# Tuning an antibody Fv against the KH domain of ribosomal protein uS3

Target, the KH type-2 domain of small ribosomal subunit protein uS3 from Encephalitozoon cuniculi: LKEFFEKALVNEGFSTMELRMQETPIKIILKVAKPHEAIGEKKFRLRQFQHLAAQRLEVPDESVEIVVEKVH

Starting antibody Fv: VH: QVQLVQSGAEVKKPGASVKVSCKASGYTFIDRNINWMRQAPGQGLEWMGWIVPDLGVAKYADKFQGRVTFTLDTSISTAYMELSRLRSDDTAVYYCARLQYGDEKRDYWGQGTLVTVSS VL: DVVMTQSPLSLPVTLGQPASISCRSSQSLLESDGNNYLHWYLQKPGQSPQLLIYKGSNRASGVPDRFSGSGSGTDFTLKISRVEAEDVGVYYCMQLAQLPFTFGQGTKLEIK

Folding the sequences together gives this model.
Amino acid sequence: LKEFFEKALVNEGFSTMELRMQETPIKIILKVAKPHEAIGEKKFRLRQFQHLAAQRLEVPDESVEIVVEKVH
Amino acid sequence: QVQLVQSGAEVKKPGASVKVSCKASGYTFIDRNINWMRQAPGQGLEWMGWIVPDLGVAKYADKFQGRVTFTLDTSISTAYMELSRLRSDDTAVYYCARLQYGDEKRDYWGQGTLVTVSS
Amino acid sequence: DVVMTQSPLSLPVTLGQPASISCRSSQSLLESDGNNYLHWYLQKPGQSPQLLIYKGSNRASGVPDRFSGSGSGTDFTLKISRVEAEDVGVYYCMQLAQLPFTFGQGTKLEIK
């Protein structure tokens, strides 16, 4: 999962991923240099990331929340 | 041909811990979550949580948070559930399962492991 | 947590007659993908639970066509068109729409 985001967000300056399994919904925090580009227009990329993560965790999409944070 | 085989029954005293194993065969172990459930005698089923084998991360139901730990040994395709500070109301049959997901038309449950906690 | 409520809890049935089991959830199990995340299980005496119906209405592999599931959202029904002796056991509904996953209390089916 981390390897996927590392490759998918190369151009957005991917730094780290934090996975908070005990929160409900499950939170995935992506720390990137360019958060607006990672989220995409009308959150299109963000929803794709949510779907792929939810599939990997074998839960419905709404059980996963992607949070994109800026790093420098 | 998918099969989950669990360790044998255990008798424990209050305050002890128990570790139940679940050996998977017939599929690529890291591809699917292993869920843990339990069933007290004469009672219904209760979900305890699951582990994601290739990530090594787990989700626990709040009731068990702090007392249960899920672990793995991927080299032998085996998942473990350890429950600590046992009480008499932890007496139950414990199951591991690979639950239905996606387009799958079945799931797979271990045979169950009776853990008896008696003083 | 999503509460799953089954009725009846005890179901004596005459062999060859139909049976119907209700399961209600405290929240909708219909997700944005159009699927109802509700499964039905049968636990025969002394055995592990076995999947009968997944996602509300889909029959699991090897399950006879006398078993059917219906409903959507919060109300679900399992029907057995003609009960056979091998159908004896406890039936559970399970929701997988929200964490934590939860089960109904069970419905014990017995032959009169």
């Amino acid at each position: 999962l981390k390897e996927f985001f590392e490759k998918a967000l190369v151009n957005e300056g991917f730094s780290t991923m934090e996975l908070r399994m005990q929160e409900t919904p499950i939170k995935i925090i992506l720390k990137v240099a360019k958060p607006h580009e990672a989220i995409g227009e009308k959150k299109f990329r963000l929803r794709q990331f949510q779907h792929l993560a939810a599939q990997r965790l074998e839960v419905p999409d709404e059980s996963v929340e992607i949070v994109v944070e800026k790093v420098h | 041909q998918v099969q989950l085989v669990q360790s044998g029954a255990e008798v424990k005293k209050p305050g002890a811990s128990v570790k139940v194993s679940c050996k998977a065969s017939g599929y690529t172990f890291i591809d699917r979550n292993i869920n843990w459930m339990r069933q007290a005698p004469g009672q219904g089923l209760e979900w305890m949580g699951w582990i994601v084998p290739d990530l090594g991360v787990a989700k626990y139901a709040d009731k068990f948070q702090g007392r249960v730990t899920f672990t793995l040994d991927t080299s032998i395709s085996t998942a473990y559930m350890e429950l600590s500070r046992l009480r008499s109301d932890d007496t139950a049959v414990y199951y591991c399962a690979r639950l239905q997901y996606g387009d799958e038309k079945r799931d797979y449950w271990g045979q169950g492991t009776l853990v008896t906690v008696s003083s | 947590d999503v509460v799953m409520t089954q009725s009846p809890l005890s179901l004596p049935v005459t062999l060859g007659q139909p049976a119907s089991i209700s399961c209600r959830s405290s929240q909708s199990l219909l997700e944005s993908d159009g699927n109802n995340y509700l499964h039905w299980y049968l636990q025969k005496p002394g055995q592990s639970p076995q999947l009968l119906i997944y996602k509300g209405s889909n029959r699991a592999s090897g399950v006879p066509d006398r078993f059917s599931g219906s409903g959507s959202g919060t109300d679900f029904t399992l029907k057995i068109s003609r009960v056979e002796a091998e159908d004896v056991g406890v039936y559970y509904c399970m929701q997988l729409a929200q964490l934590p996953f939860t089960f109904g209390q069970g419905t014990k089916l017995e032959i009169k």

The heavy chain covers a hydrophobic patch on the target (L19, M21, I26, L57, V59), the Q22–T24 loop and the acidic E58. The light chain meets P60, beside the acidic D61 and E62.

Antibody residues are marked heavy or light, and all others are the target's. Numbering is sequential along each chain. Every structure and outcome here comes from computational prediction, not measurement. The parent is the best design so far.

## Round 1: light E31Y and F101R

Problem: Light E31 rests on P60, near the like-charged E62, while light F101 grazes V59. What do tyrosine and arginine do here?

Solution: The variant ranks level with the parent, which stays. Light Y31 lies against P60 and E62, and light R101 hydrogen-bonds to the E58 backbone. Heavy W50 and K59 lose some contacts, perhaps offsetting these gains.

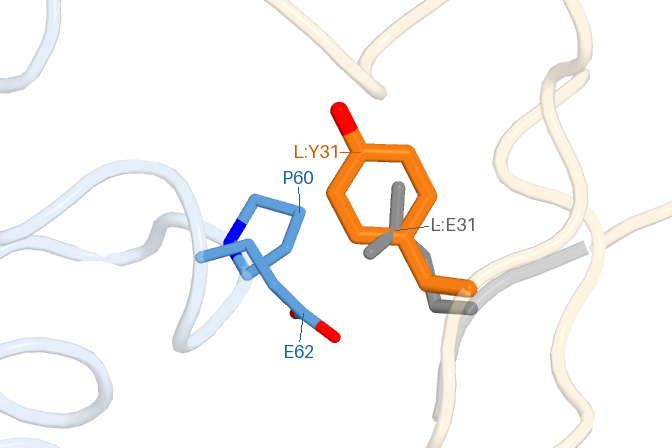
Light E31Y near P60 and E62, with the old side chain gray, the new one orange and target residues blue. The close-ups each come from a single predicted structure, whose polar contacts are dashed; the discussion ignores those that don't recur across predictions.

## Round 2: heavy N33Q, W50M, V57W and Y101H

Problem: Heavy N33 hydrogen-bonds with L57 and E58, and heavy W50 covers M21, I26, L57 and V59. Heavy V57 touches L19 and M21, and heavy Y101 touches Q55 and E58. What if all four change?

Solution: The design ranks worse and is dropped. Heavy Q33 bonds to the backbone of R56 instead of L57, heavy M50 reaches only V59, and heavy H101 loses Q55. Heavy W57 keeps the same partners. Thinner cover of the hydrophobic patch is a plausible cause, though no substitution is isolated.

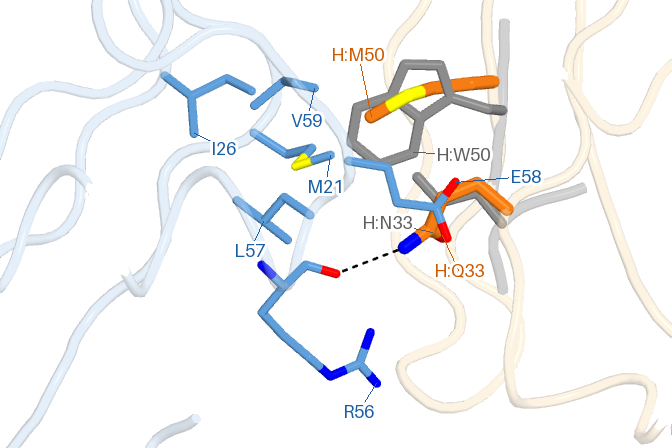
Heavy N33Q and W50M with M21, I26 and R56–V59.

## Round 3: heavy R32E and V57L

Problem: Heavy R32 forms a salt bridge with E58, and heavy V57 sits on L19 and M21. How do a reversed charge and a larger aliphatic side chain fare?

Solution: The pair is predicted to be very harmful and is discarded. No reliable pose emerges, so new contacts are unknown. Repulsion between heavy E32 and E58 is a likely reason, but the leucine may contribute.

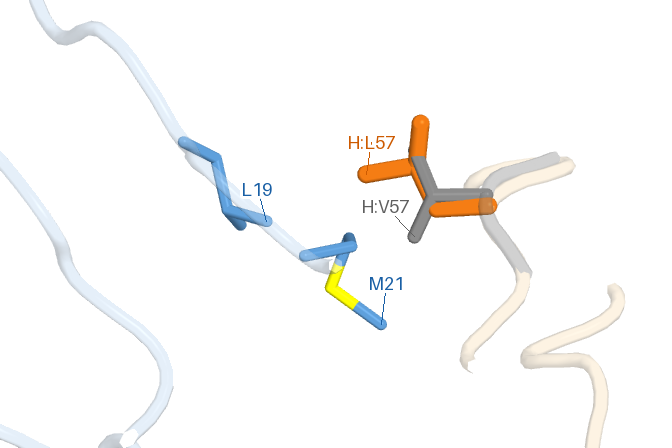
Heavy V57L beside L19 and M21.

## Round 4: light E31H

Problem: Light E31 touches P60 and holds its negative charge near E62. Does histidine change the ranking?

Solution: It makes little difference, and the parent stands. Light H31 keeps P60 and hydrogen-bonds to E62. Losses elsewhere, including light Y37 on P60, may cancel the benefit.

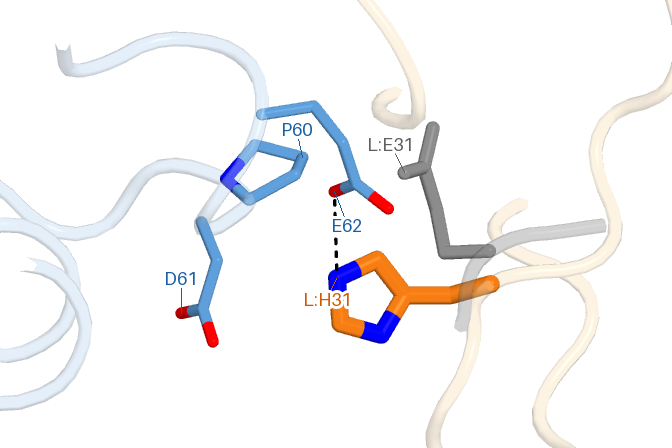
Light E31H with P60, D61 and E62.

## Round 5: light D33Y

Problem: Light D33 has no lasting contact with the target. What does a longer, aromatic side chain bring?

Solution: The substitution is predicted to be harmless, without a gain, and is not kept. Light Y33 leans on H51 and hydrogen-bonds to H51 and D61. The heavy chain loses hydrogen bonds to Q22, possibly evening the balance.

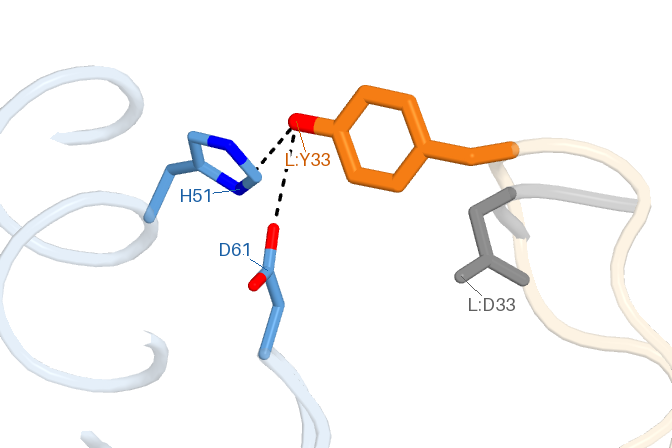
Light D33Y beside H51 and D61.

## Round 6: heavy N33H and light L99Y

Problem: Heavy N33 bonds to the L57 backbone and to E58, while light L99 touches I26. What happens with rings at both positions?

Solution: The variant ranks far worse and is set aside. It cannot be placed on the target with confidence. Either ring might crowd a site suited to a smaller residue.

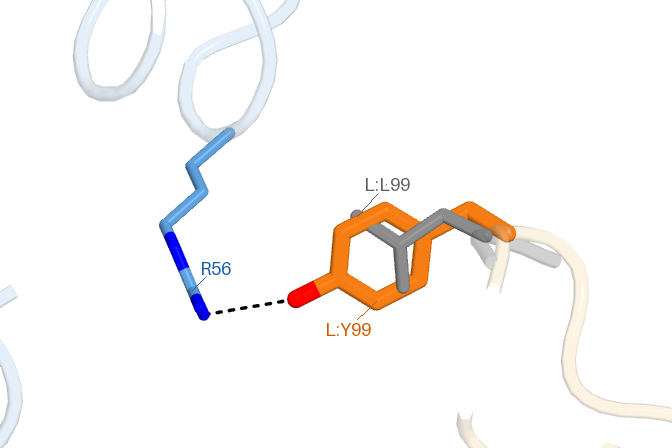
Light L99Y with R56, the parent overlaid on the variant's pose.

## Round 7: heavy K59R and Y101F

Problem: Heavy K59 hydrogen-bonds to T24 and the M21–E23 backbone, and touches M21 and I26. Heavy Y101 lies on Q55 and E58. What comes of two conservative substitutions?

Solution: This design ranks better and becomes the parent. Heavy R59 bonds to T24 and the backbones of M21 and E23 while lying against M21 and Q22. Heavy F101 keeps tyrosine's partners. Arginine's flat guanidinium may fit the loop better, but the two effects are not separated.

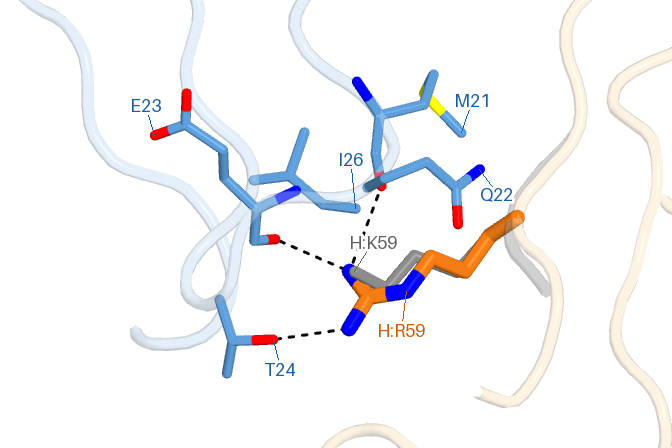
Heavy K59R with M21–T24 and I26.

## Round 8: light D33Y

Problem: Light D33 still makes no stable contact. Does tyrosine behave differently in the new parent?

Solution: Again the ranking holds, and the parent stays. Light Y33 reaches H51 and D61 as before, while light E31 loses P60. The added bonds seem to bring little net benefit.

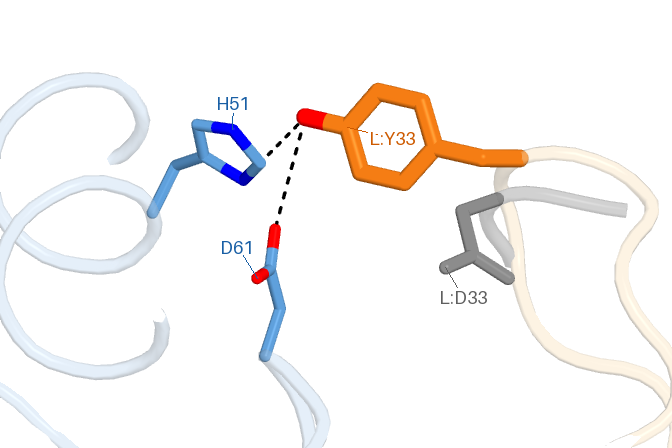
Light D33Y with H51 and D61.

## Round 9: light L96F and F101L

Problem: Light L96 only brushes P60, as light F101 does V59. What if they trade side chains?

Solution: The swap is predicted to be harmless but is not adopted. Light F96 remains marginal at P60, and light L101 has no persistent contact. Both positions probably supply little direct packing.

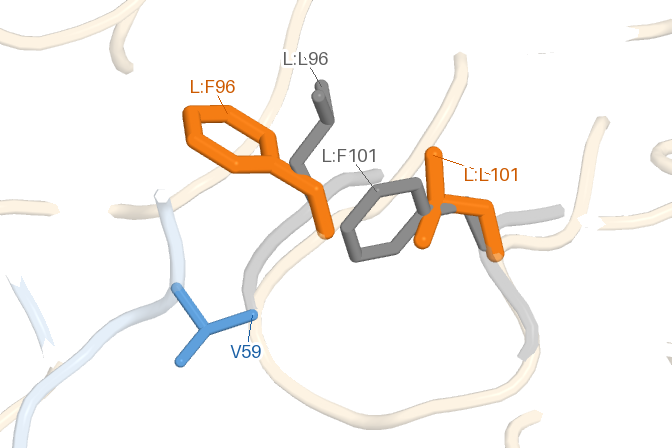
Light L96F and F101L near V59.

## Round 10: heavy F101H

Problem: Heavy F101 rests against Q55 and E58. How does a smaller, polar ring compare?

Solution: It ranks about the same, so phenylalanine stays. Heavy H101 keeps both contacts and adds a hydrogen bond to the Q55 backbone. Ring packing may matter more here than polarity.

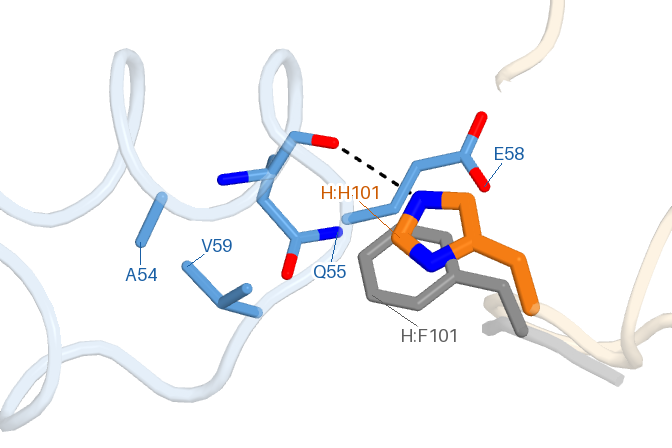
Heavy F101H among A54, Q55, E58 and V59.

## Round 11: heavy Q100A and E104D, light E31R and D33Y

Problem: Of these four residues, only light E31 consistently touches the target, at P60. What is their joint effect?

Solution: The set is predicted to be helpful, and all four enter the parent. Light R31 lies against P60 and E62, and light Y33 touches H51 and bonds to D61. Heavy A100 and D104 make no lasting contact. Removing negative charge near D61 and E62 could help, although doing so in earlier rounds brings no gain. An indirect effect on the heavy loop's shape is also possible.

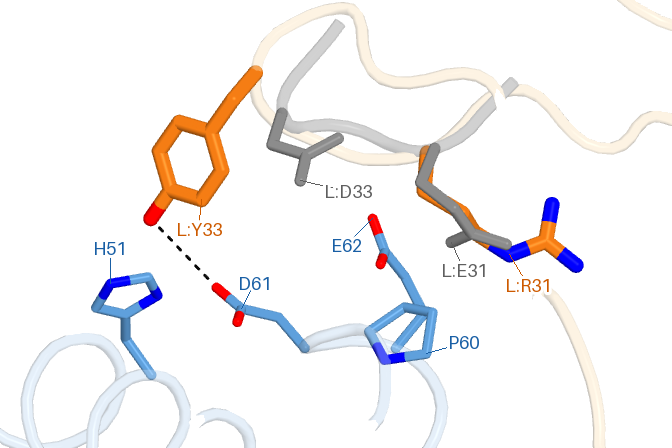
Light E31R and D33Y with H51 and P60–E62.

## Round 12: heavy F101Y

Problem: Heavy F101 now contacts Q55, E58 and V59. Does restoring the hydroxyl matter?

Solution: The ranking hardly moves, and the parent is retained. Heavy Y101 adds hydrogen bonds to the A54 and V59 backbones, which may only repay the cost of shedding water. This tolerance hints that heavy K59R drives the gain in round 7.

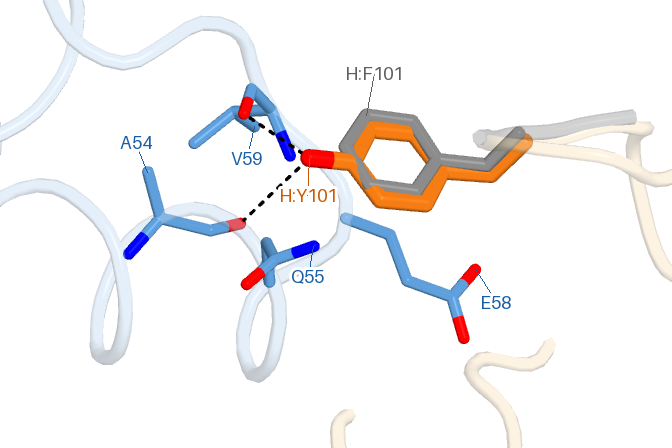
Heavy F101Y with A54, Q55, E58 and V59.

## Round 13: light Y33D

Problem: Light Y33 touches H51 and hydrogen-bonds to D61. What follows a return to aspartate?

Solution: The reversal is predicted to be harmless, though the parent keeps tyrosine. Both contacts vanish, so the gain in round 11 apparently does not depend on them.

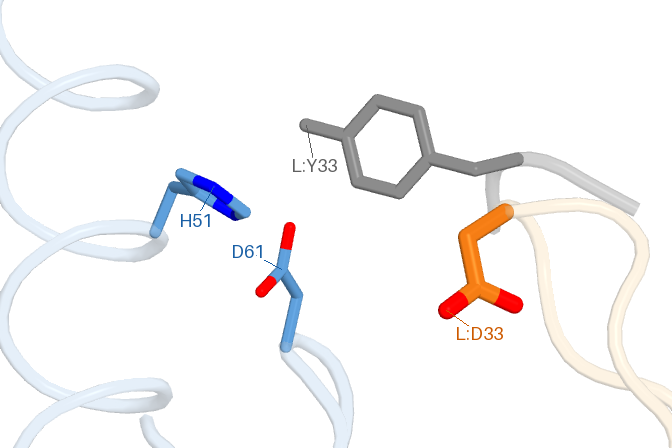
Light Y33D near H51 and D61.

## Round 14: heavy V52Y

Problem: Heavy V52 skims M21, R56 and L57. How does a much larger side chain fare?

Solution: The variant ranks slightly better and takes over as parent. Heavy Y52 settles against M21 and L57, probably covering the hydrophobic patch more fully. Heavy D54 trades its R56 salt bridge for a hydrogen bond to the L1 backbone, which may limit the gain.

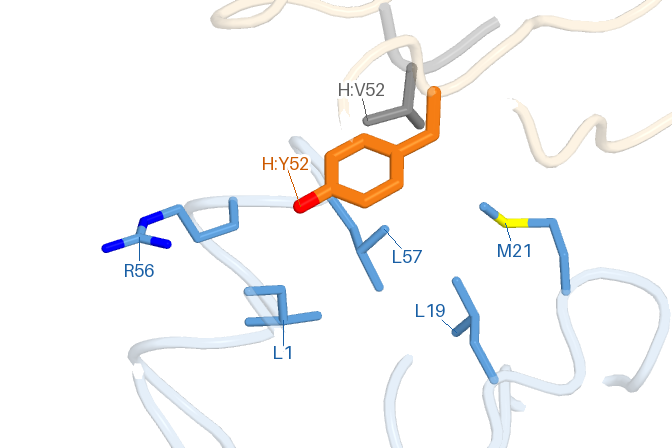
Heavy V52Y with L1, L19, M21, R56 and L57.

## Round 15: heavy F101Y and light R31M

Problem: Heavy F101 contacts Q55, E58 and V59, and light R31 contacts P60 and E62. What if one gains a hydroxyl and the other loses its charge?

Solution: The result is roughly a tie, leaving the parent in place. Both residues keep their partners, heavy Y101 bonds to the V59 backbone, and light Y33 loses its D61 bond. A positive charge at light 31 appears unnecessary.

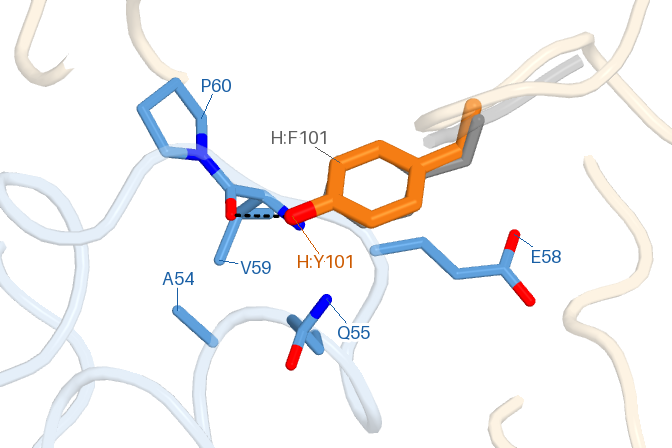
Heavy F101Y beside A54, Q55 and E58–P60.

## Round 16: heavy F101Y and D104E, light R31A and Y33D

Problem: Heavy F101 touches Q55, E58 and V59, while heavy D104 has no regular partner. Light R31 meets P60 and E62, and light Y33 meets H51 and D61. What do three reversals and an alanine do?

Solution: Together they are predicted to be harmless, and the parent is unchanged. Heavy Y101 again bonds to the V59 backbone, light A31 scarcely reaches P60 and E62, and heavy E104 and light D33 make no stable contact. The gain in round 11 may therefore owe more to heavy Q100A or to removing light E31, though neither is isolated in that background.

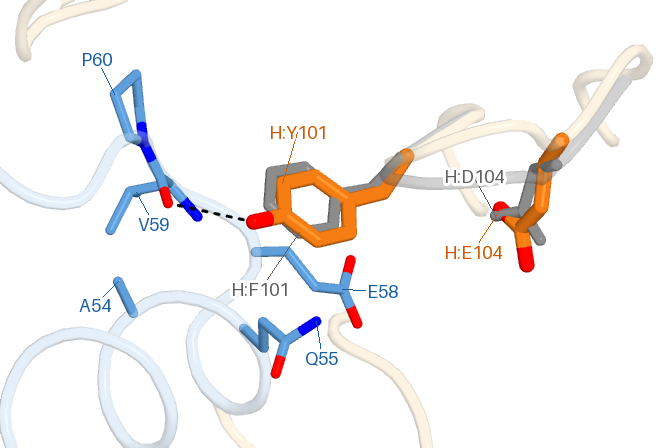
Heavy F101Y and D104E with A54, Q55 and E58–P60.

## The final design

The best design is that of round 14, carrying heavy V52Y, K59R, Q100A, Y101F and E104D with light E31R and D33Y. It ranks far better than the start, and its interface is predicted with confidence.

Final sequence: VH: QVQLVQSGAEVKKPGASVKVSCKASGYTFIDRNINWMRQAPGQGLEWMGWIYPDLGVARYADKFQGRVTFTLDTSISTAYMELSRLRSDDTAVYYCARLAFGDDKRDYWGQGTLVTVSS VL: DVVMTQSPLSLPVTLGQPASISCRSSQSLLRSYGNNYLHWYLQKPGQSPQLLIYKGSNRASGVPDRFSGSGSGTDFTLKISRVEAEDVGVYYCMQLAQLPFTFGQGTKLEIK

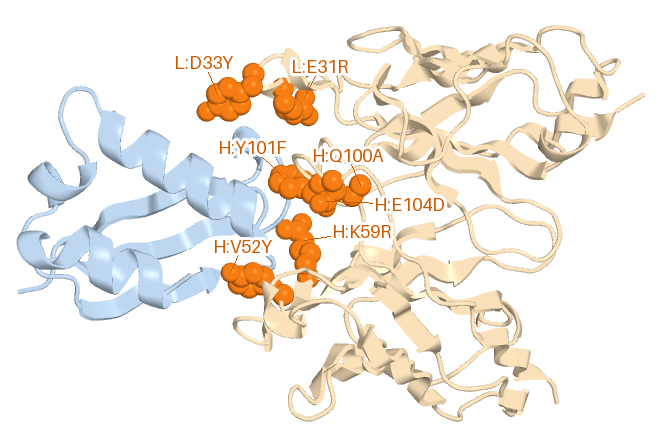
The final complex, with the target pale blue, the antibody pale orange and side chains that differ from the start as orange spheres.

## What this target wants

The predictions favor an interface carried by the heavy chain. Aromatic heavy W50 and Y52, helped by heavy V57 and light L99, cover the hydrophobic patch around M21. Heavy R32 pairs with E58, and the small, polar heavy N33 bonds to the neighboring backbone. The M21–T24 stretch suits a long hydrogen-bond donor at heavy 59, probably arginine. Heavy 101 accepts phenylalanine, tyrosine or histidine against Q55 and E58.

Light 31 and 33 are permissive, and extra hydrogen bonds there do not by themselves improve the ranking. Heavy A100 and a nonacidic light 31 are reasonable to keep, although their separate value is uncertain.

The predictions disfavor combinations that put an acid at heavy 32, shrink heavy W50, or bring rings to heavy 33 and light 99. Each warning rests on substitutions made together, so the blame within each set remains an inference.